# A helical minibinder against a Burkholderiales pathogenicity locus protein

The binder covers two neighbouring stretches of a pathogenicity locus protein from Burkholderiales. One is a glycine-containing loop that leads into a helix, and the other is a later loop and helix bearing leucine, tryptophan and arginine side chains.

Target sequence, possibly one domain of the protein: MPDLMSHASSTASPRFADAERRHLLKTPGLGPIVIERLEAAGISSMATLHRLGVETVVCALCTPGTNLAWRNRRNALQQALTSYLHRSGA

Starting binder, 70 residues: NPKIKRLKRYIEYYRKQMEEIREILANGLAKSPEDREDLLDMFDDLQWQLKQFEKELEEEEAKAKKKKKA

Backbone model:
């Protein structure tokens, strides 16, 4: 019965601000796919990433463990967060 | 030129990471179907980033050539 147009397509899906998106994209290992996964998980700002912490965010993005993708994403997100805080003086 | 050096370092890093992923996938070393999908997504992201940095490097090298000839 779900023949109704799902307004889950809501154009209000939060997205990173352009400046923050550019910052993420300059970090090795953080491309458009990872950014889209962050946004789909409700993480659309560096402030939210900082507040939740890298470990929590990576667990929401992929299976925790020893796989290469998990380790690469953890390291990349930490690098991006560290450099973001350095630039902002926070 | 520090920007050209930085771009070359990033490009080398991306190529090395992509080769590692390619080897893992080619040898069937992904730990699960989910791990395999994550590796494919990672490869696609790295490929996209590599193309952006290669384009930027080409532009920066072209600018350096102009300055040298001026």
């Amino acid at each position: 019965m779900p023949d109704l147009m799902s307004h889950a397509s809501s154009t209000a899906s939060p997205r990173f601000a352009d400046a923050e998106r550019r910052h993420l994209l300059k970090t090795p290992g953080l491309g458009p796919i990872v950014i889209e996964r962050l946004e789909a998980a409700g993480i659309s700002s560096m402030a939210t990433l900082h507040r939740l912490g890298v470990e929590t965010v990576v667990c929401a993005l992929c299976t925790p463990g020893t796989n290469l993708a998990w380790r690469n994403r953890r390291n990349a997100l930490q690098q991006a967060l560290t450099s973001y805080l350095h630039r902002s003086g926070a | 030129n520090p920007k050209i050096k930085r771009l070359k370092r990033y490009i080398e890093y991306y190529r090395k990471q992509m080769e590692e992923i390619r080897e893992i996938l080619a040898n069937g070393l992904a730990k699960s179907p989910e791990d395999r999908e994550d590796l494919l997504d990672m490869f696609d992201d790295l490929q996209w980033q590599l193309k952006q940095f290669e384009k930027e490097l080409e532009e920066e090298e072209a600018k350096a050539k102009k300055k040298k000839k001026a």

The binder's first helix lays Tyr13 and Tyr14 against target Pro28, and Glu20, Ile21 and Ile24 against target Leu68. From its second helix, Gln49 and Asp45 hydrogen-bond to the target backbone between Leu25 and Val34, while Asp38 and Asp41 pair with target arginines. All structures and outcomes here are computed predictions, with no experimental test behind them.

Each variant is compared with its parent, the best design at that point.

## Around target Leu68, Gly29 and Thr63

Tyrosine in place of binder Ile24 is predicted to be neutral, and the starting design remains the parent. Both side chains rest on target Leu68 from the first helix. Binder Met42 picks up a contact with target Arg73, but the larger ring brings no evident advantage.

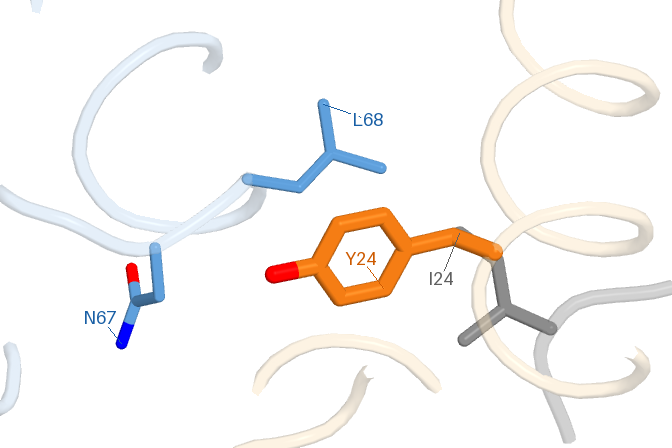
Tyrosine (orange) in place of binder Ile24 (gray), with target Asn67 and Leu68 in blue. The close-ups each come from a single predicted structure, whose polar contacts are dashed; the description keeps to bonds found in a majority of the models.

Tyrosine in place of binder Gln49 is predicted to be deleterious and is dropped. The glutamine amide hydrogen-bonds to the backbone of target Leu25, Thr27, Gly29 and Leu30, whereas the variant cannot be placed reliably on the target. A bulky ring probably cannot reproduce the amide's compact pairing of donor and acceptor.

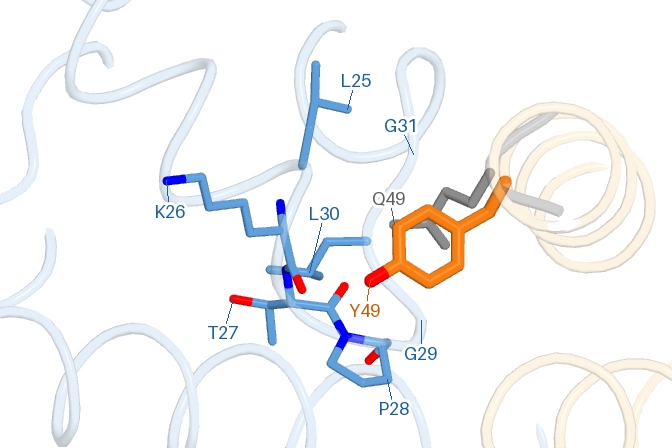
Tyrosine in place of binder Gln49, beside target Leu25 through Gly31.

Aspartate in place of binder Glu34 scores level with the parent and is not kept. This second-helix glutamate only grazes target Thr63, so the shorter acid seems to give up little by losing touch.

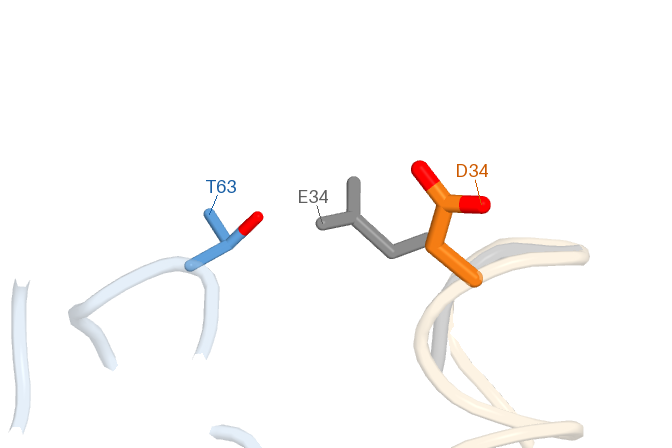
Aspartate in place of binder Glu34, near target Thr63.

Asparagine in place of binder Glu34 is also predicted to be neutral, leaving the parent unchanged. It brushes target Thr63 much as glutamate does, which suggests that the negative charge here is dispensable.

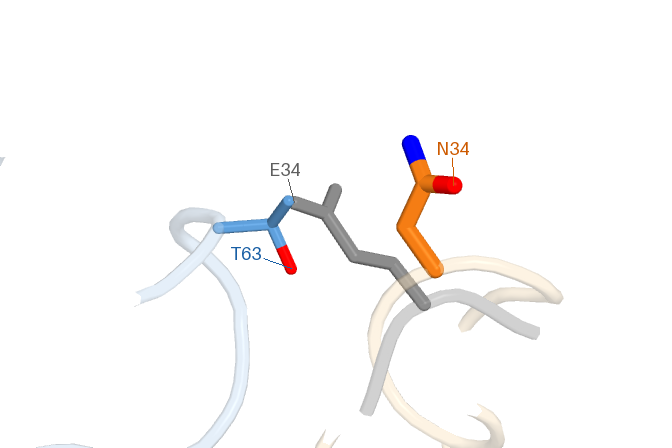
Asparagine in place of binder Glu34, near target Thr63.

The next variant puts leucine in place of binder Tyr14, arginine in place of Glu34, proline in place of Asp41 and phenylalanine in place of Gln49. It scores far below the parent and is discarded. No dependable binding pose emerges. Proline may distort the second helix while removing a salt bridge to target Arg37, and phenylalanine cannot make glutamine's hydrogen bonds, but the swaps cannot be judged separately.

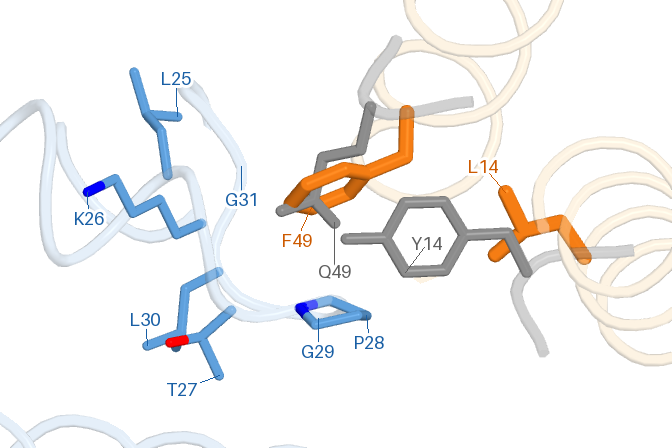
Phenylalanine in place of binder Gln49 and leucine in place of Tyr14, with target Leu25 through Gly31.

## The surface from target Pro28 to Leu68

With tryptophan in place of binder Tyr13, threonine in place of Gln17, glutamate in place of Asp35 and lysine in place of Glu54, the modelled interface improves. This variant becomes the parent.

Binder Trp13 keeps the contact with target Pro28, but Thr17 loses a faint touch on target Asn72, and Glu35 only skims target Asn67, to which aspartate was hydrogen-bonded. Binder position 54 stays clear of the target. The broader indole may cover proline better, although the contacts do not explain the gain.

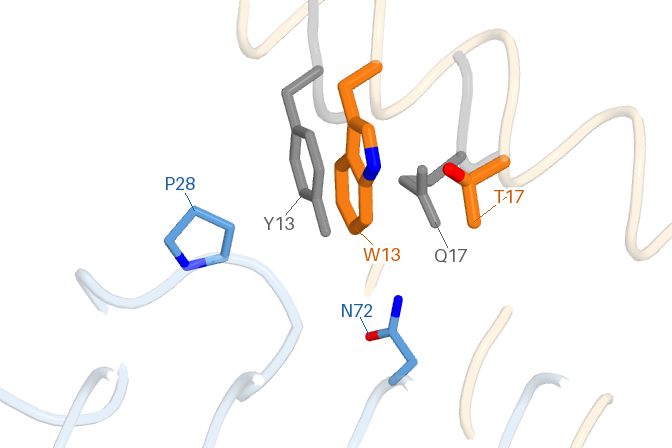
Tryptophan in place of binder Tyr13 and threonine in place of Gln17, with target Pro28 and Asn72.

With isoleucine in place of Glu20, the binder is predicted to bind more weakly, and the swap is dropped. Glutamate lies against target Leu68, whereas isoleucine hardly reaches it, and binder Leu39 loses its contact with the same leucine. Reach and flexibility may matter more here than hydrophobicity.

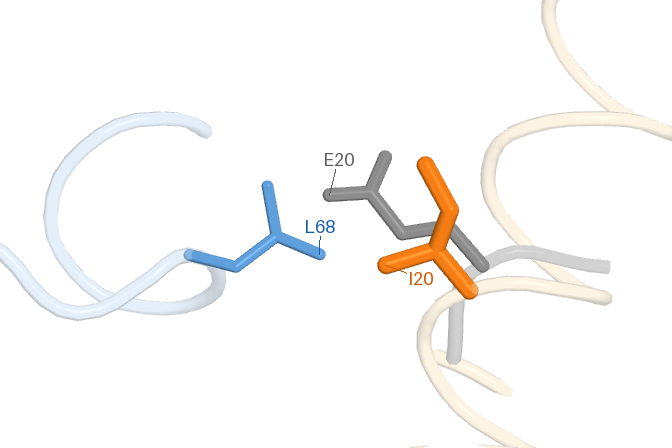
Isoleucine in place of binder Glu20, beside target Leu68.

Histidine in place of binder Glu20, asparagine in place of Glu35, glutamate in place of Asp41 and tyrosine in place of Phe53 are together predicted to be strongly deleterious, so the parent stands. In the parent, these positions meet target Leu68, Asn67, Ile33, Arg37 and Lys26. The variant's placement is too uncertain to show which contact fails.

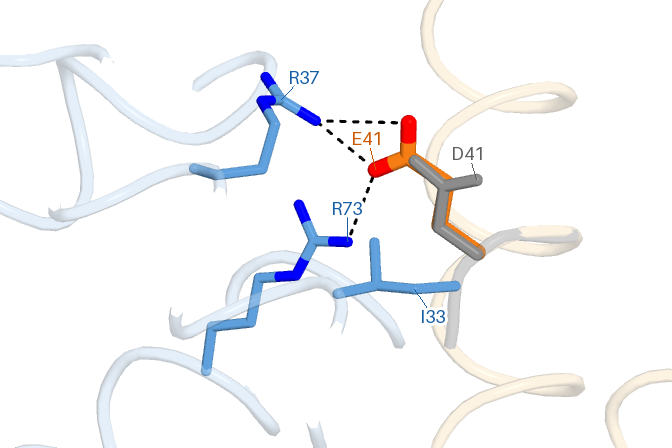
Glutamate in place of binder Asp41, with target Ile33, Arg37 and Arg73.

Leucine in place of binder Tyr14, this time alone, is predicted to be strongly beneficial and is carried forward. Tyrosine sat against target Pro28, while leucine merely grazes target Gly29. In the binder's second helix, Leu46 now meets target Gly29 and Phe53 reaches target Pro28, although Leu39 leaves target Leu68 and Gln49 leaves target Gly31. The smaller side chain plausibly lets the target loop settle against that helix. Any such benefit was hidden when this swap came with others.

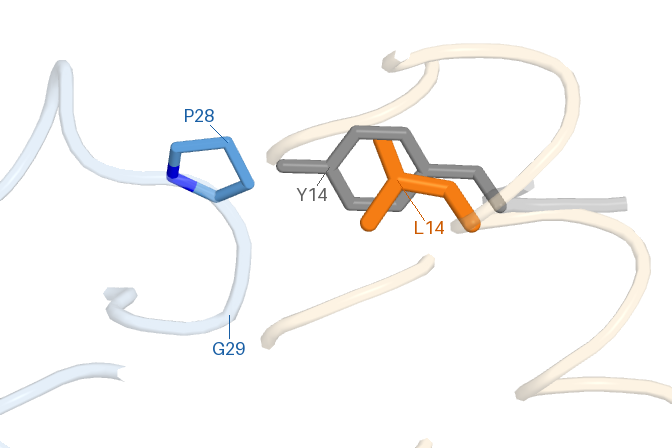
Leucine in place of binder Tyr14, with target Pro28 and Gly29.

## The polar patch at target Trp70, Asn72 and Arg73

A variant with glutamate in place of binder Met42 and arginine in place of Leu50 scores above the parent and replaces it. Methionine lay against target Ala69 and Asn72; glutamate hydrogen-bonds to Asn72. Neither residue at binder position 50 holds a contact with the target.

Nearby, binder Glu35 gains a hydrogen bond to the backbone of target Leu68, binder Asp38 one to target Trp70, and binder Asp45 a salt bridge to target Arg73. Binder Asp41 loses its bridge to target Arg37. The reorganized polar network may account for the gain, though neither swap is tested alone.

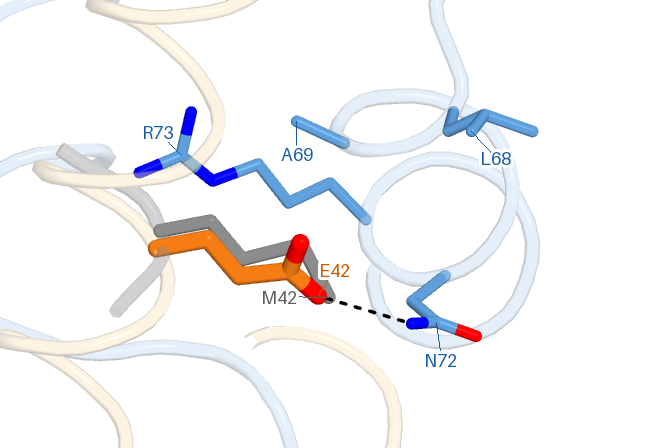
Glutamate in place of binder Met42, with target Leu68, Ala69, Asn72 and Arg73.

Alanine in place of binder Leu14, histidine in place of Glu42, arginine in place of Lys63 and alanine in place of Lys65 are jointly predicted to be neutral and are not adopted. Binder His42 keeps a hydrogen bond to target Asn72 and leans on target Ala69, while the other new residues make no lasting contact. The hydrogen bonds to target Leu68 and Trp70 disappear, but binder Asp41 regains target Arg37, so gains and losses may cancel.

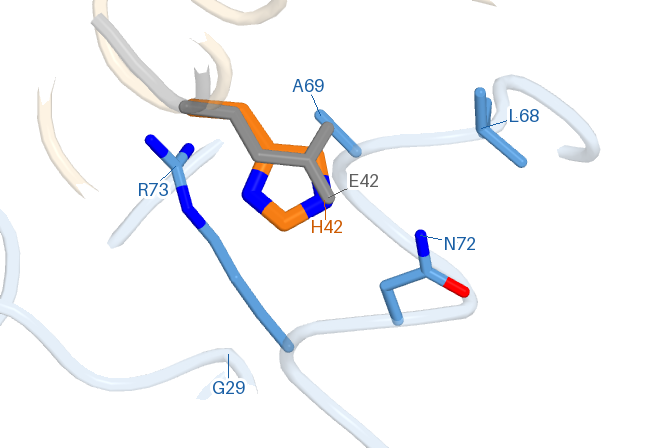
Histidine in place of binder Glu42, with target Ala69, Asn72 and their neighbours.

With serine in place of binder Asp38, tyrosine in place of Trp48, proline in place of Phe53 and tryptophan in place of Glu56, the modelled interface deteriorates sharply, and the parent is retained. Serine touches target Thr66 but lacks aspartate's links to target Arg37 and Trp70. Tyrosine keeps target Pro32 and loses Leu25. Binder positions 53 and 56 release target Lys26, with the former also leaving Pro28, and proline may bend the helix. Any of these losses could contribute.

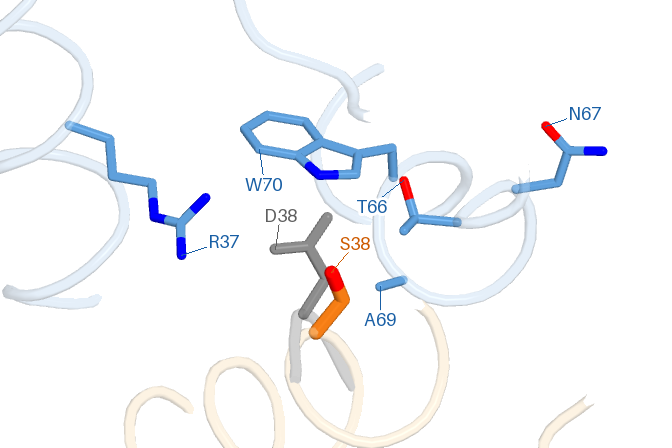
Serine in place of binder Asp38, with target Arg37, Thr66 and Trp70 among the residues shown.

## The target backbone from Leu25 to Val34 and its surroundings

Tyrosine in place of binder Trp13, isoleucine in place of Asp38, phenylalanine in place of Asp44 and methionine in place of Gln49 give a variant predicted to bind far more weakly. It is set aside. Methionine lies along target Pro28 through Gly31 without glutamine's hydrogen bonds, and isoleucine trades the polar links to target Arg37 and Trp70 for contact with Cys62. Tyrosine loses target Gly29, while binder position 44 still only brushes target Ile33. Nonpolar contact seems a poor substitute for the lost polar bonds.

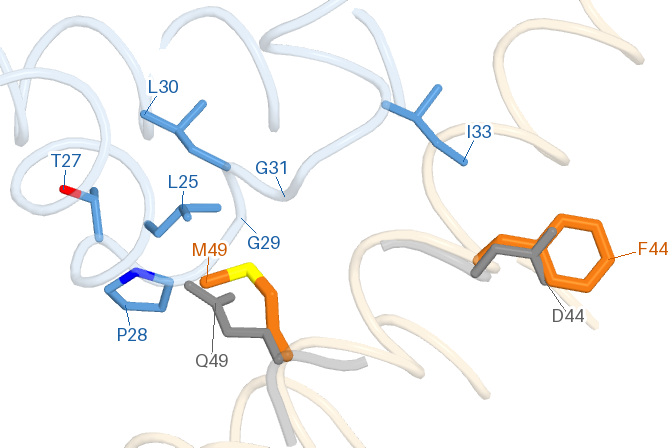
Methionine in place of binder Gln49 and phenylalanine in place of Asp44, with the target loop around Gly29 and Ile33.

Leucine in place of binder Asp45, together with asparagine in place of Gln49, scores far below the parent and is dropped. The variant has no trustworthy pose. In the parent, Asp45 hydrogen-bonds to the backbone of target Ile33 and Val34 and pairs with target Arg73. An acid suits the exposed backbone NH groups at the start of a helix, a role leucine cannot fill, though shortening the amide may add to the damage.

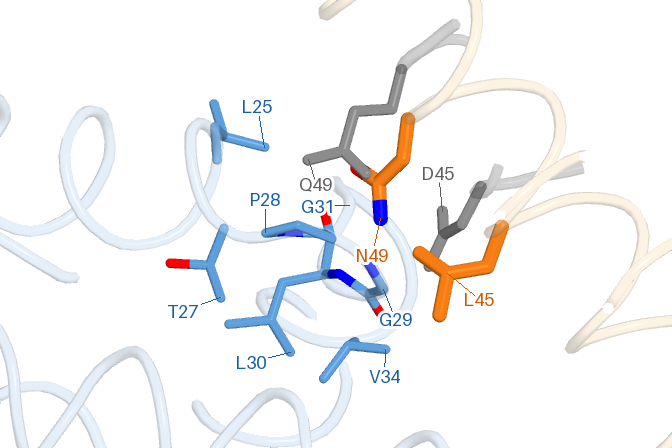
Asparagine in place of binder Gln49 and leucine in place of Asp45, with target Leu25, Thr27 through Gly31, and Val34.

Tyrosine in place of binder Leu14, methionine in place of Leu39, glutamate in place of Asp41 and aspartate in place of Glu42 are predicted to be strongly deleterious as a set, and none is kept. Locally the contacts look reasonable: binder Glu41 pairs with target Arg37 and Arg73, Met39 meets target Asn67 and Leu68, and Asp42 still bonds to target Asn72. However, the hydrogen bonds to target Leu68 and Trp70 vanish. Tyrosine's return to target Pro28 also reverses a swap that was favorable alone, making it a likely contributor.

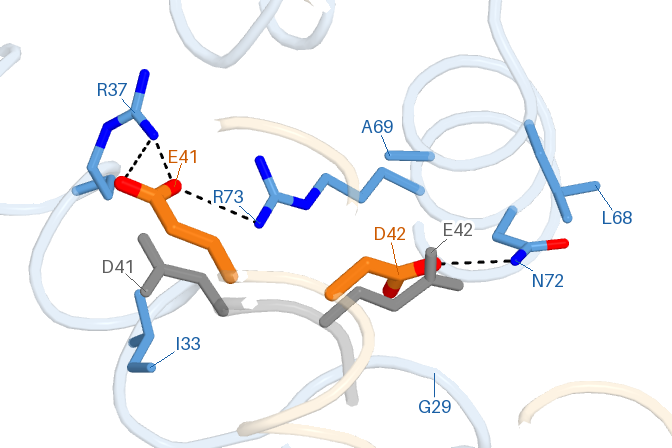
Aspartate in place of binder Glu42 and glutamate in place of Asp41, with target Ile33, Arg37, Asn72 and Arg73.

With asparagine in place of both Glu35 and Gln49, the binder is predicted to bind more weakly, so the parent stays. Binder Asn35 loses contact with target Thr66 and Leu68. Binder Asn49 bonds to the backbone of target Gly29 and Leu30, but no longer to Leu25 or Thr27. Both side chains may simply be too short.

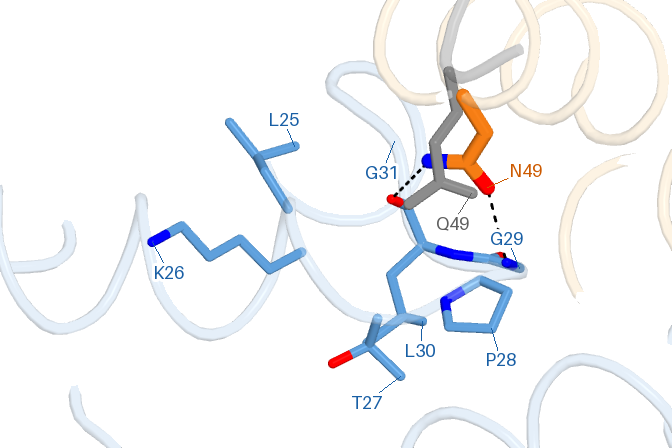
Asparagine in place of binder Gln49, beside target Leu25 through Gly31.

Lysine in place of binder Arg50 is predicted to be neutral, and arginine stays. Neither engages the target consistently, and the positive charge is preserved.

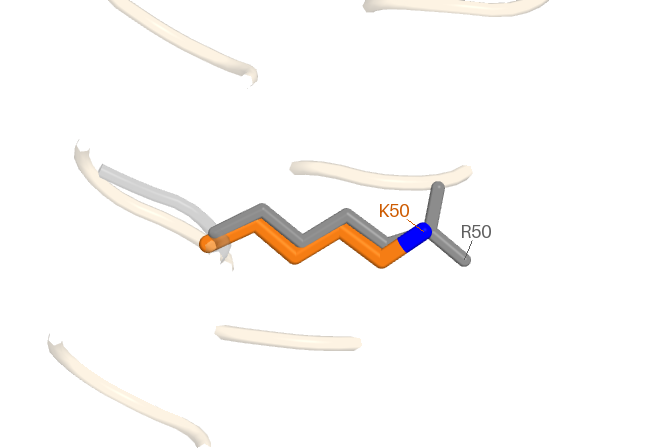
Lysine in place of binder Arg50, with no target residue near enough to draw.

With valine in place of binder Asp45, the modelled interface deteriorates severely, and the swap is rejected. No reliable pose remains. Valine can neither accept hydrogen bonds from target Ile33 and Val34 nor pair with target Arg73, and it is a poor helix former. As a lone swap, it supports the inference that this aspartate is an anchor.

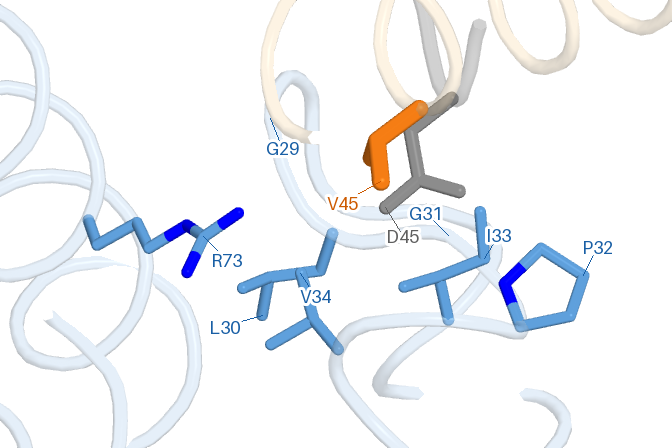
Valine in place of binder Asp45, with target Gly29 through Val34 and Arg73.

Glutamate in place of binder Tyr10 scores about the same as the parent and is not taken up. Either side chain rests on target Pro28, so this first-helix position does not appear to need a ring.

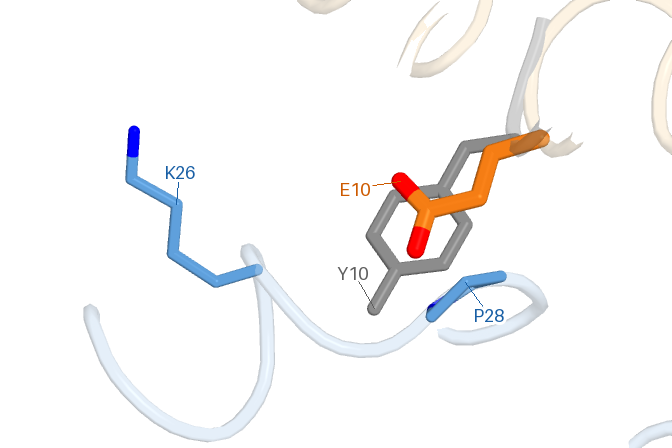
Glutamate in place of binder Tyr10, with target Lys26 and Pro28.

## The whole interface

The best design overall scores far above the start, and its interface is predicted with confidence. It carries tryptophan in place of Tyr13, leucine in place of Tyr14, threonine in place of Gln17, glutamate in place of both Asp35 and Met42, arginine in place of Leu50 and lysine in place of Glu54.

Final binder: NPKIKRLKRYIEWLRKTMEEIREILANGLAKSPEEREDLLDEFDDLQWQRKQFKKELEEEEAKAKKKKKA

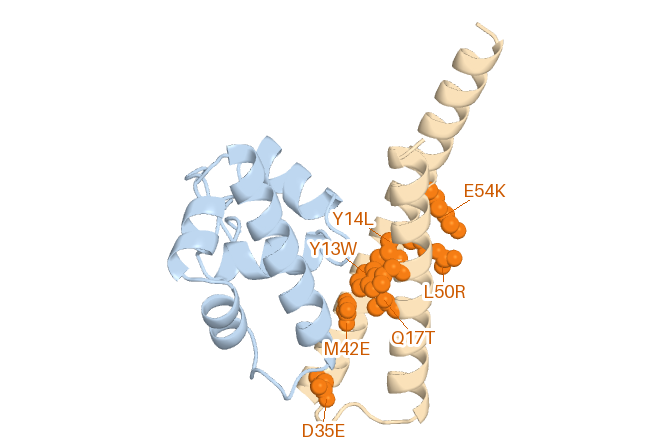
The final complex, with the target pale blue, the binder pale orange and side chains that differ from the start as orange spheres.

The predictions favor a binder that satisfies this target's exposed backbone with polar side chains of matching length. Binder Gln49 supplies a long amide for target Leu25 through Leu30, and binder Asp45 supplies an acid for target Ile33, Val34 and Arg73. Every variant that replaces either scores lower.

Around target Pro28, the favored binder has aromatic residues at positions 13 and 53, with leucine preferred to tyrosine at 14. Binder Trp48 covers target Leu25 and Pro32, and binder Glu56 pairs with target Lys26. Across the interface, binder Glu35, Asp38 and Glu42 hydrogen-bond to target Leu68, Trp70 and Asn72, and histidine may also serve at 42. Apart from position 14, these preferences rest on combined swaps. Binder Glu20, which pairs with target Arg71 in the final model, is preferred to isoleucine, while binder positions 10, 24, 34 and 50 tolerate the single swaps tried.

The predictions argue against hydrophobic replacements for the polar anchors and, less directly, against shortening side chains that reach the target backbone or putting proline in the binder's second helix.